# Replacements at the interface of a minibinder and a SWIM-type domain

The target is a SWIM-type domain-containing protein from Chloroflexota.

Target sequence: MDSGLIRKREKAKRYAEQRERIQVQTLQVKFDGDNNPHTVKYIDNAWQCDCDFFRTRQTCSHTMALEMIMEGCSWAG

Starting binder sequence: MSAEELARAYEEAKELAERVLERTGGKDKLARAGYEALKEMAEKGEFSKEDEDFLMTFLIFLRAKLAQ

Predicted structure:
């Protein structure tokens, strides 16, 4: 039994639970919508989304969903 | 939504957004953008269907933030 592998696995579990250790500096995802996929980004300390709603309000369901998914993490800027 | 329901939802969203911004030191960019959108809606004096949909989505987002 390799105790080093066991210890690394346990550390990974701890890190996965400690979201406050994570600061998102850049993020890019393909967000599959009901009709069209959208590209959602966090870059240069700002959110971007190619959906029309984001263009007028600088927020949208896609960006809000991603921030909720990354709950507990911080965002650069 | 009825006018009364919209007014209550708006006031709740305003209150919750202020709490999120206070808790985060004003650094949550989506909460800040949403709060500014609420102010623009109030200045317009009417809610479009898109405004209602945004308001409901924003409430879900704000409640999730405060439950953390």
């Amino acid at each position: 039994m390799d105790s080093g592998l066991i210890r690394k696995r346990e550390k990974a579990k701890r890190y996965a639970e400690q979201r406050e250790r994570i600061q998102v500096q850049t993020l890019q995802v393909k967000f599959d919508g009901d009709n069209n996929p959208h590209t959602v980004k966090y870059i240069d300390n700002a959110w971007q989304c190619d959906c029309d709603f984001f263009r007028t309000r600088q927020t949208c369901s896609h960006t809000m969903a991603l921030e909720m998914i990354m709950e507990g993490c911080s965002w650069a800027g | 939504m009825s006018a009364e329901e919209l007014a209550r939802a708006y006031e709740e969203a305003k209150e919750l957004a202020e709490r999120v911004l206070e808790r985060t030191g004003g650094k949550d960019k989506l909460a800040r953008a949403g709060y500014e959108a609420l102010k623009e809606m109030a200045e317009k004096g009417e809610f479009s269907k898109e405004d209602e949909d945004f308001l409901m989505t924003f409430l879900i987002f704000l409640r999730a933030k405060l439950a953390q």

All structures and outcomes described here are computed predictions, not measurements.

## Contacts along the binder's second and third helices

Design 1 introduces Lys29Pro and Phe61Leu into the starting binder, the initial working design. Lys29 hydrogen-bonds to target Tyr42 and rests against Asn45, while Phe61 covers target Met64, Glu67 and Met68. In summary, the pair is a large predicted setback. No reliable complex emerges, and the two effects cannot be separated.

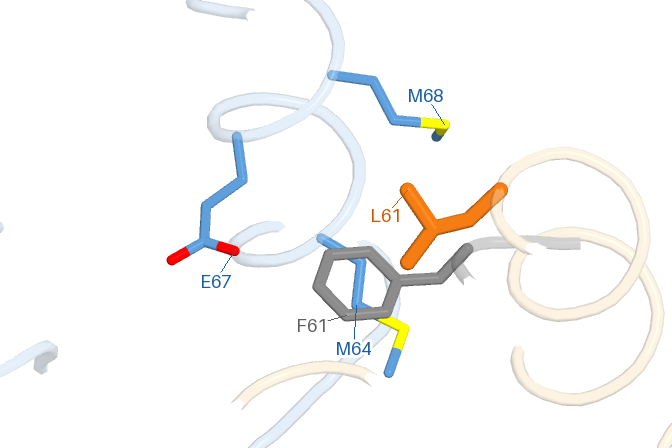
Phe61Leu, with the old side chain gray, the new one orange, and target Met64, Glu67 and Met68 blue. These views use one predicted model apiece and draw its polar contacts as dashes; the text follows the consensus of the predictions, so the two can differ.

Design 2 alters two loop residues through Asp28Arg and Gln68Tyr. Asp28 lies near the like-charged target Glu67, and Gln68 touches target Glu71. With both replacements in place, the binder is predicted to bind much more loosely. Its placement is uncertain, leaving no contacts to explain the loss.

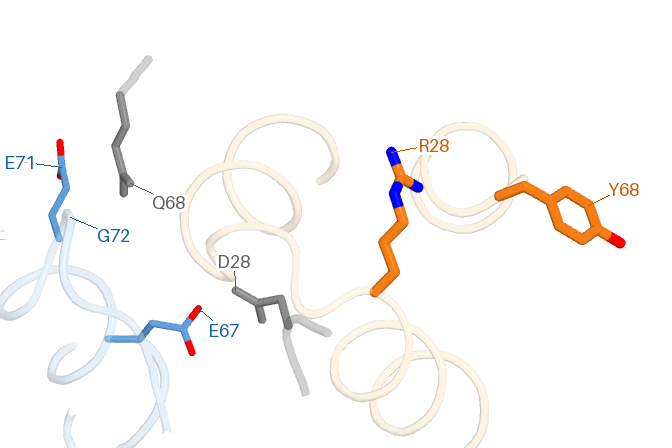
Gln68Tyr and Asp28Arg, overlaid on the earlier pose, with target Glu67, Glu71 and Gly72.

Design 3 combines Asp28Ala, removing the charge near target Glu67, with Ala33Val, where alanine meets target Gln58 and Thr59. This variant of the working design is a much weaker predicted binder. It has no dependable pose, so crowding by the branched valine is only a conjecture.

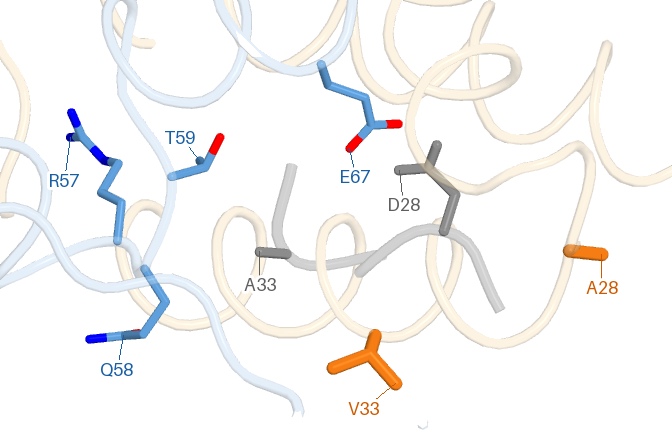
Ala33Val and Asp28Ala, overlaid on the earlier pose, with target Gln58, Thr59 and Glu67.

Design 4 pairs Asp28Asn, near target Glu67, with Leu30Lys. Leu30, on the second helix, sits among target Trp47, Thr59, Thr63, Met64 and Glu67. The computed result is a large setback. The binding mode is unresolved, although burying a charge there could be costly.

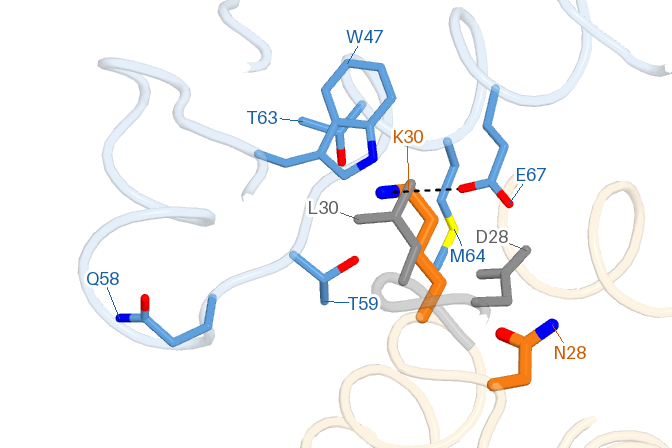
Leu30Lys and Asp28Asn with target Trp47, Thr59, Thr63, Met64 and Glu67.

Design 5 carries Lys29Leu and Asp51Gln, replacing a hydrogen-bond partner of target Tyr42 and a salt-bridge partner of target Arg57. Once both are introduced, modelled binding is looser. Leu29 only grazes target Asn45 and Ala46, and Gln51 scarcely reaches Arg57, which binder Ala37 now touches. The lost polar interactions probably outweigh that gain.

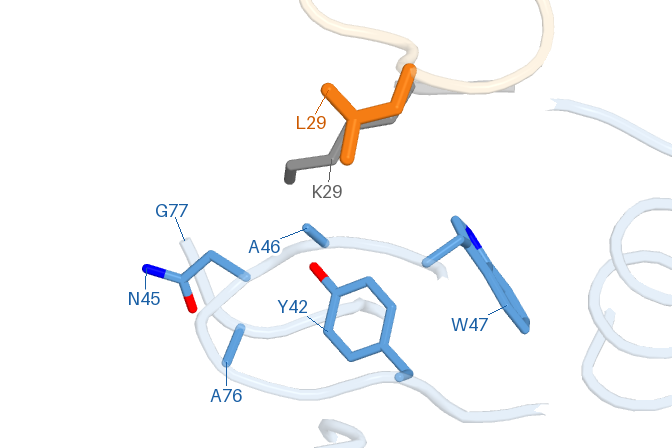
Lys29Leu with target Tyr42, Asn45, Ala46 and Trp47.

Design 6 makes Leu30Val, in the site between target Trp47 and Met64, and Phe54Leu, where the ring contacts target Phe53 and Thr59. The variant is a weaker predicted binder. Both positions lose Thr59, although Leu54 gains target Cys60 and Met64, and binder Ala37 and Glu40 engage target Arg57. The smaller side chains may fill this surface less well.

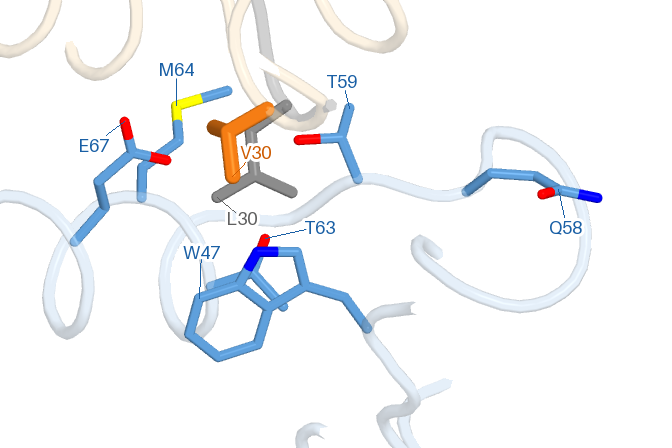
Leu30Val with target Trp47, Thr59, Thr63, Met64 and Glu67.

Design 7 contains Lys14Ala and Thr57Phe. Lys14, on the first helix, has no persistent target contact, whereas Thr57 lies against target Ser61 and Met64. The prediction amounts to a large setback. Phe57 keeps both partners, Ala14 has none, and binder Ala37 gains target Arg57, so the contacts do not explain the result.

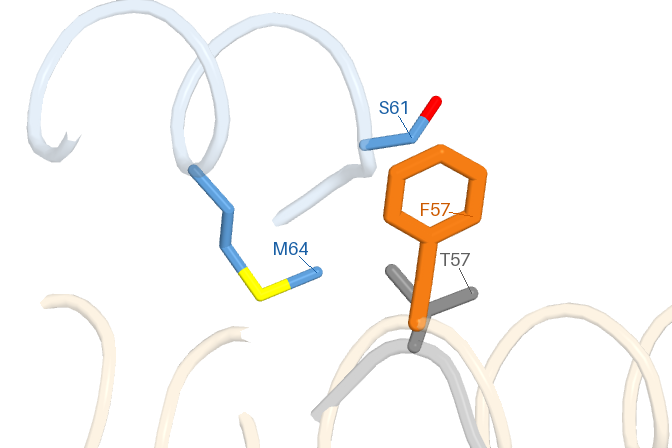
Thr57Phe with target Ser61 and Met64.

## Around target Met64, Glu67 and Met68

Design 8 introduces Asp51Val, at the salt bridge to target Arg57, and Phe61Trp, over target Met64, Glu67 and Met68. With these replacements, the binder is expected to hold the target far more loosely. No trustworthy pose is obtained, but the missing charge or the larger ring could contribute.

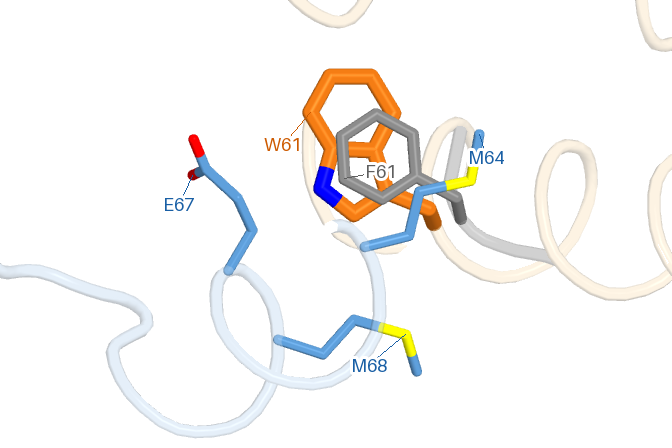
Phe61Trp with target Met64, Glu67 and Met68.

Design 9 combines Leu30Asn and Phe61Ile, replacing two hydrophobic residues that both touch target Met64 and Glu67. Relative to the working design, it is a much weaker predicted binder. Asn30 hydrogen-bonds to target Thr59, Thr63 and Glu67, but Ile61 loses Glu67. Binder Thr57 and Ala64 also lose target Met64 and Met68, respectively, suggesting that poorer packing along the third helix is involved.

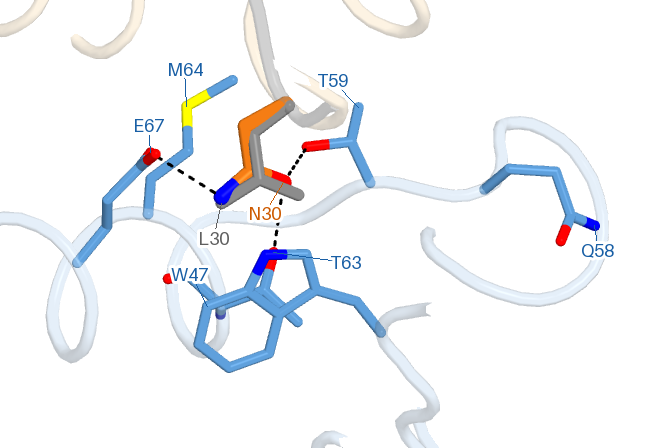
Leu30Asn with target Trp47, Thr59, Thr63, Met64 and Glu67.

Design 10 makes Lys65Asn and Gln68Asn. Lys65 forms a salt bridge with target Glu67, and Gln68 rests on target Glu71. Overall, the pair is a large computed setback. The complex cannot be placed reliably, though the shorter, neutral asparagines may fail to sustain those contacts.

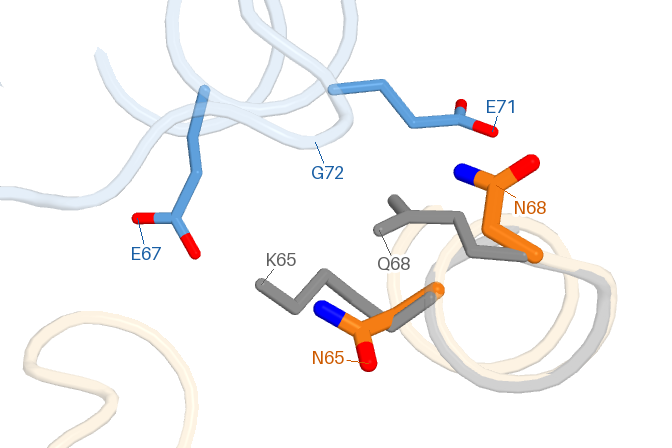
Gln68Asn and Lys65Asn, overlaid on the earlier pose, with target Glu67, Glu71 and Gly72.

## The site beside target Trp47

Design 11 carries Lys29Leu and Leu30Trp, where lysine reaches target Tyr42 and leucine nestles between target Trp47 and Met64. Once both are made, predicted binding is far looser. No clear pose results; tryptophan may be too bulky, and a leucine side chain cannot hydrogen-bond to Tyr42.

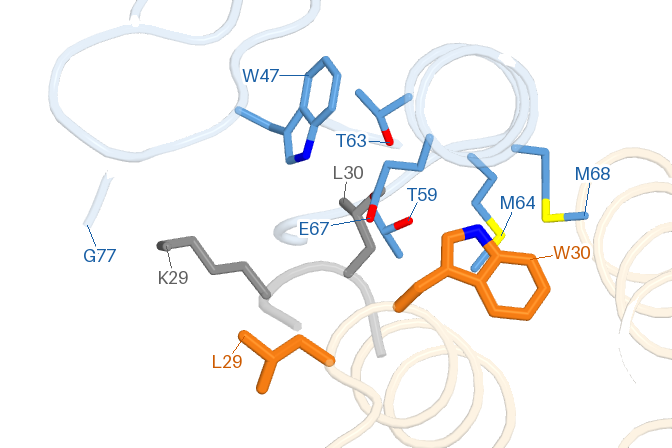
Leu30Trp and Lys29Leu with target Trp47, Thr59, Thr63, Met64 and Glu67.

Design 12 changes the same partners of target Tyr42 and Trp47 through Lys29Pro and Leu30Asn. The variant is a stronger predicted binder and succeeds the starting sequence as the working design. Pro29 gives up Tyr42 and leans on Trp47. Asn30 hydrogen-bonds to target Thr59, Thr63, Glu67 and the Thr63 backbone, while touching Met64. A compact amide that both donates and accepts hydrogen bonds plausibly suits this polar lining. Each replacement appeared earlier in a much poorer design, both times alongside a change at Phe61.

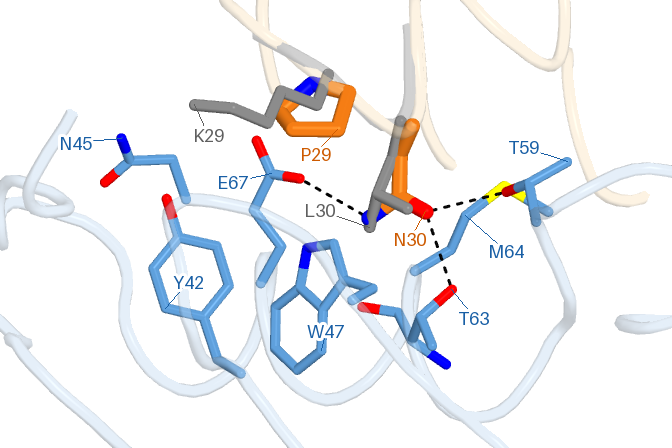
Leu30Asn and Lys29Pro with target Tyr42, Trp47, Thr59, Thr63 and Glu67.

## The aromatic face of the binder's third helix

Design 13 introduces Phe54Met and Phe61Leu. In the working design, Phe54 touches target Phe53, and Phe61 spans target Met64, Glu67 and Met68. In summary, the change is predicted to be about neutral, and it is not retained. Both new residues keep those partners. Gains, including binder Met54 and Phe58 against Met64, may offset contacts lost by binder Thr57, Ala64 and Gln68.

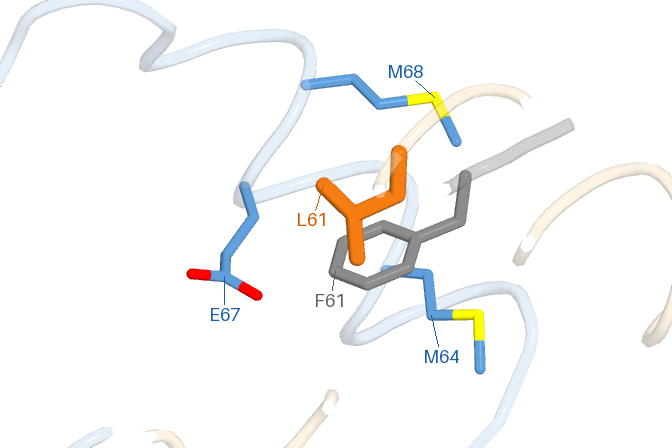
Phe61Leu with target Met64, Glu67 and Met68.

Design 14 pairs Asp28Asn with Phe61Ile, replacing an acid near target Glu67 and a ring that lies against it. With both in place, modelled binding is much looser. Asn28 hydrogen-bonds to Glu67, but Ile61 contacts only target Met64 and Met68, as in design 9. Isoleucine branches nearer the backbone than leucine and may fit less well, although Asn28 could share responsibility.

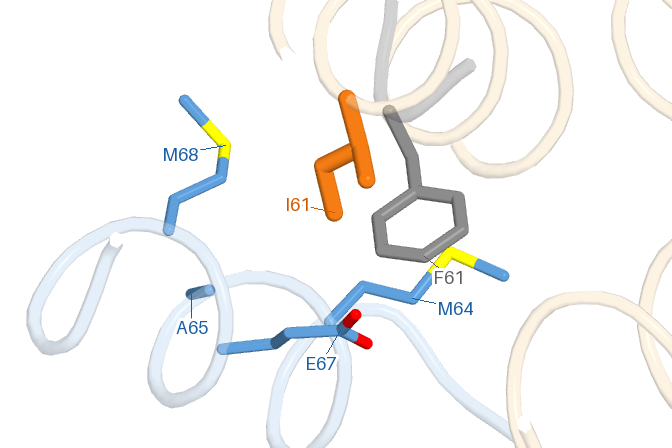
Phe61Ile with target Met64, Ala65, Glu67 and Met68.

## The binder's second helix and the target loops

Design 15 makes Asn30Glu, within the hydrogen-bond network around target Thr63, and Ala33Leu, against target Gln58 and Thr59. This variant is a far weaker predicted binder. Its pose is unreliable, but an acid beside target Glu67 and added bulk at binder position 33 are both plausible liabilities.

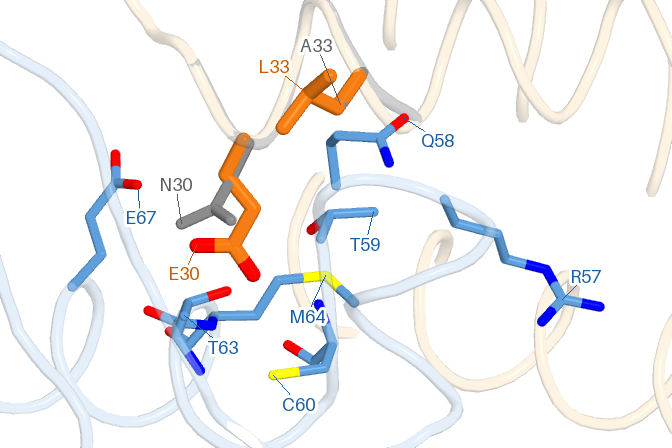
Asn30Glu and Ala33Leu, overlaid on the earlier pose, with target Gln58, Thr59, Thr63 and Glu67.

Design 16 combines Pro29Lys and Ser48Thr. Pro29 touches target Trp47, while the loop residue Ser48 has no lasting target contact. The computed result is an improvement, and both replacements enter the working design. Lys29 hydrogen-bonds to target Tyr42 and the Asn45 backbone. These bonds are the likelier cause, since Thr48 gains no steady contact, but an indirect effect remains possible.

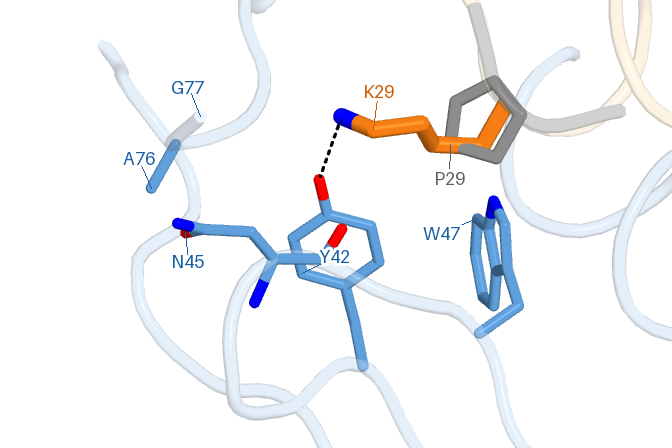
Pro29Lys with target Tyr42, Asn45 and Trp47.

## The target helix at Ser61 and Glu67

Design 17 introduces Thr57Phe and Lys65Met. Thr57 meets target Ser61 and Met64, and Lys65 lies along target Glu67, forming a salt bridge. With both replaced, the binder is predicted to bind about as before, and the working design is unchanged. Phe57 touches only Ser61, and Met65 keeps contact with Glu67 without the charge pair. That salt bridge therefore seems dispensable here, and phenylalanine alone may not account for design 7.

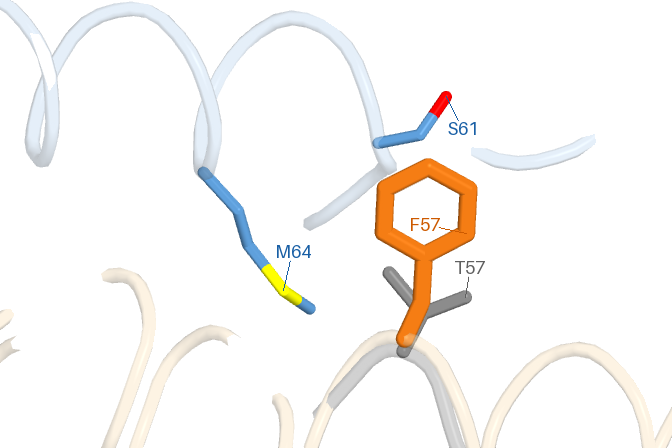
Thr57Phe with target Ser61 and Met64.

## The whole interface

Design 16 is the best overall, with far better predicted binding than the start. Because Lys29 is restored, it differs only by Leu30Asn and Ser48Thr, neither of which is tested alone.

Final binder sequence: MSAEELARAYEEAKELAERVLERTGGKDKNARAGYEALKEMAEKGEFTKEDEDFLMTFLIFLRAKLAQ

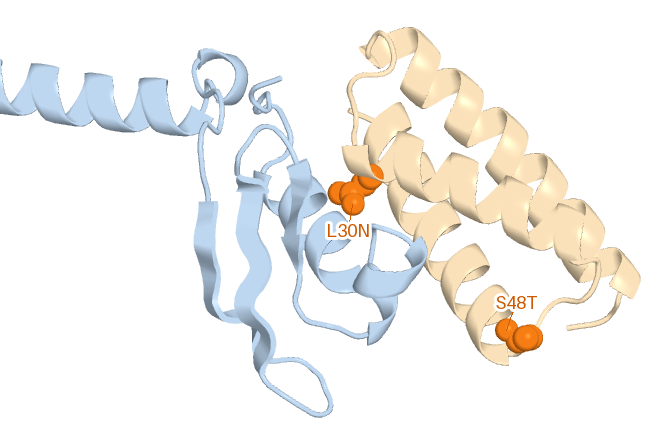
The final complex, with the target pale blue, the binder pale orange, and the Leu30Asn and Ser48Thr side chains as orange spheres.

On the binder's second helix, the predictions favor asparagine at position 30, a compact, neutral hydrogen-bond partner for target Thr59, Thr63 and Glu67. They also favor lysine at 29, reaching target Tyr42 and Asn45, and a small residue at 33. On the third helix, they favor a hydrophobic residue at 61 that spans target Met64, Glu67 and Met68, with phenylalanine the safest choice and leucine tolerated in one context. Phenylalanine or possibly methionine at 54 suits target Phe53, and aspartate at 51 pairs with target Arg57.

The predictions disfavor charged or very bulky residues at binder position 30, enlargement at 33, and isoleucine or tryptophan at 61. Every design replacing Asp28 also fares poorly, despite its like-charged neighbor on the target. Because all replacements come in pairs, these preferences remain inferences.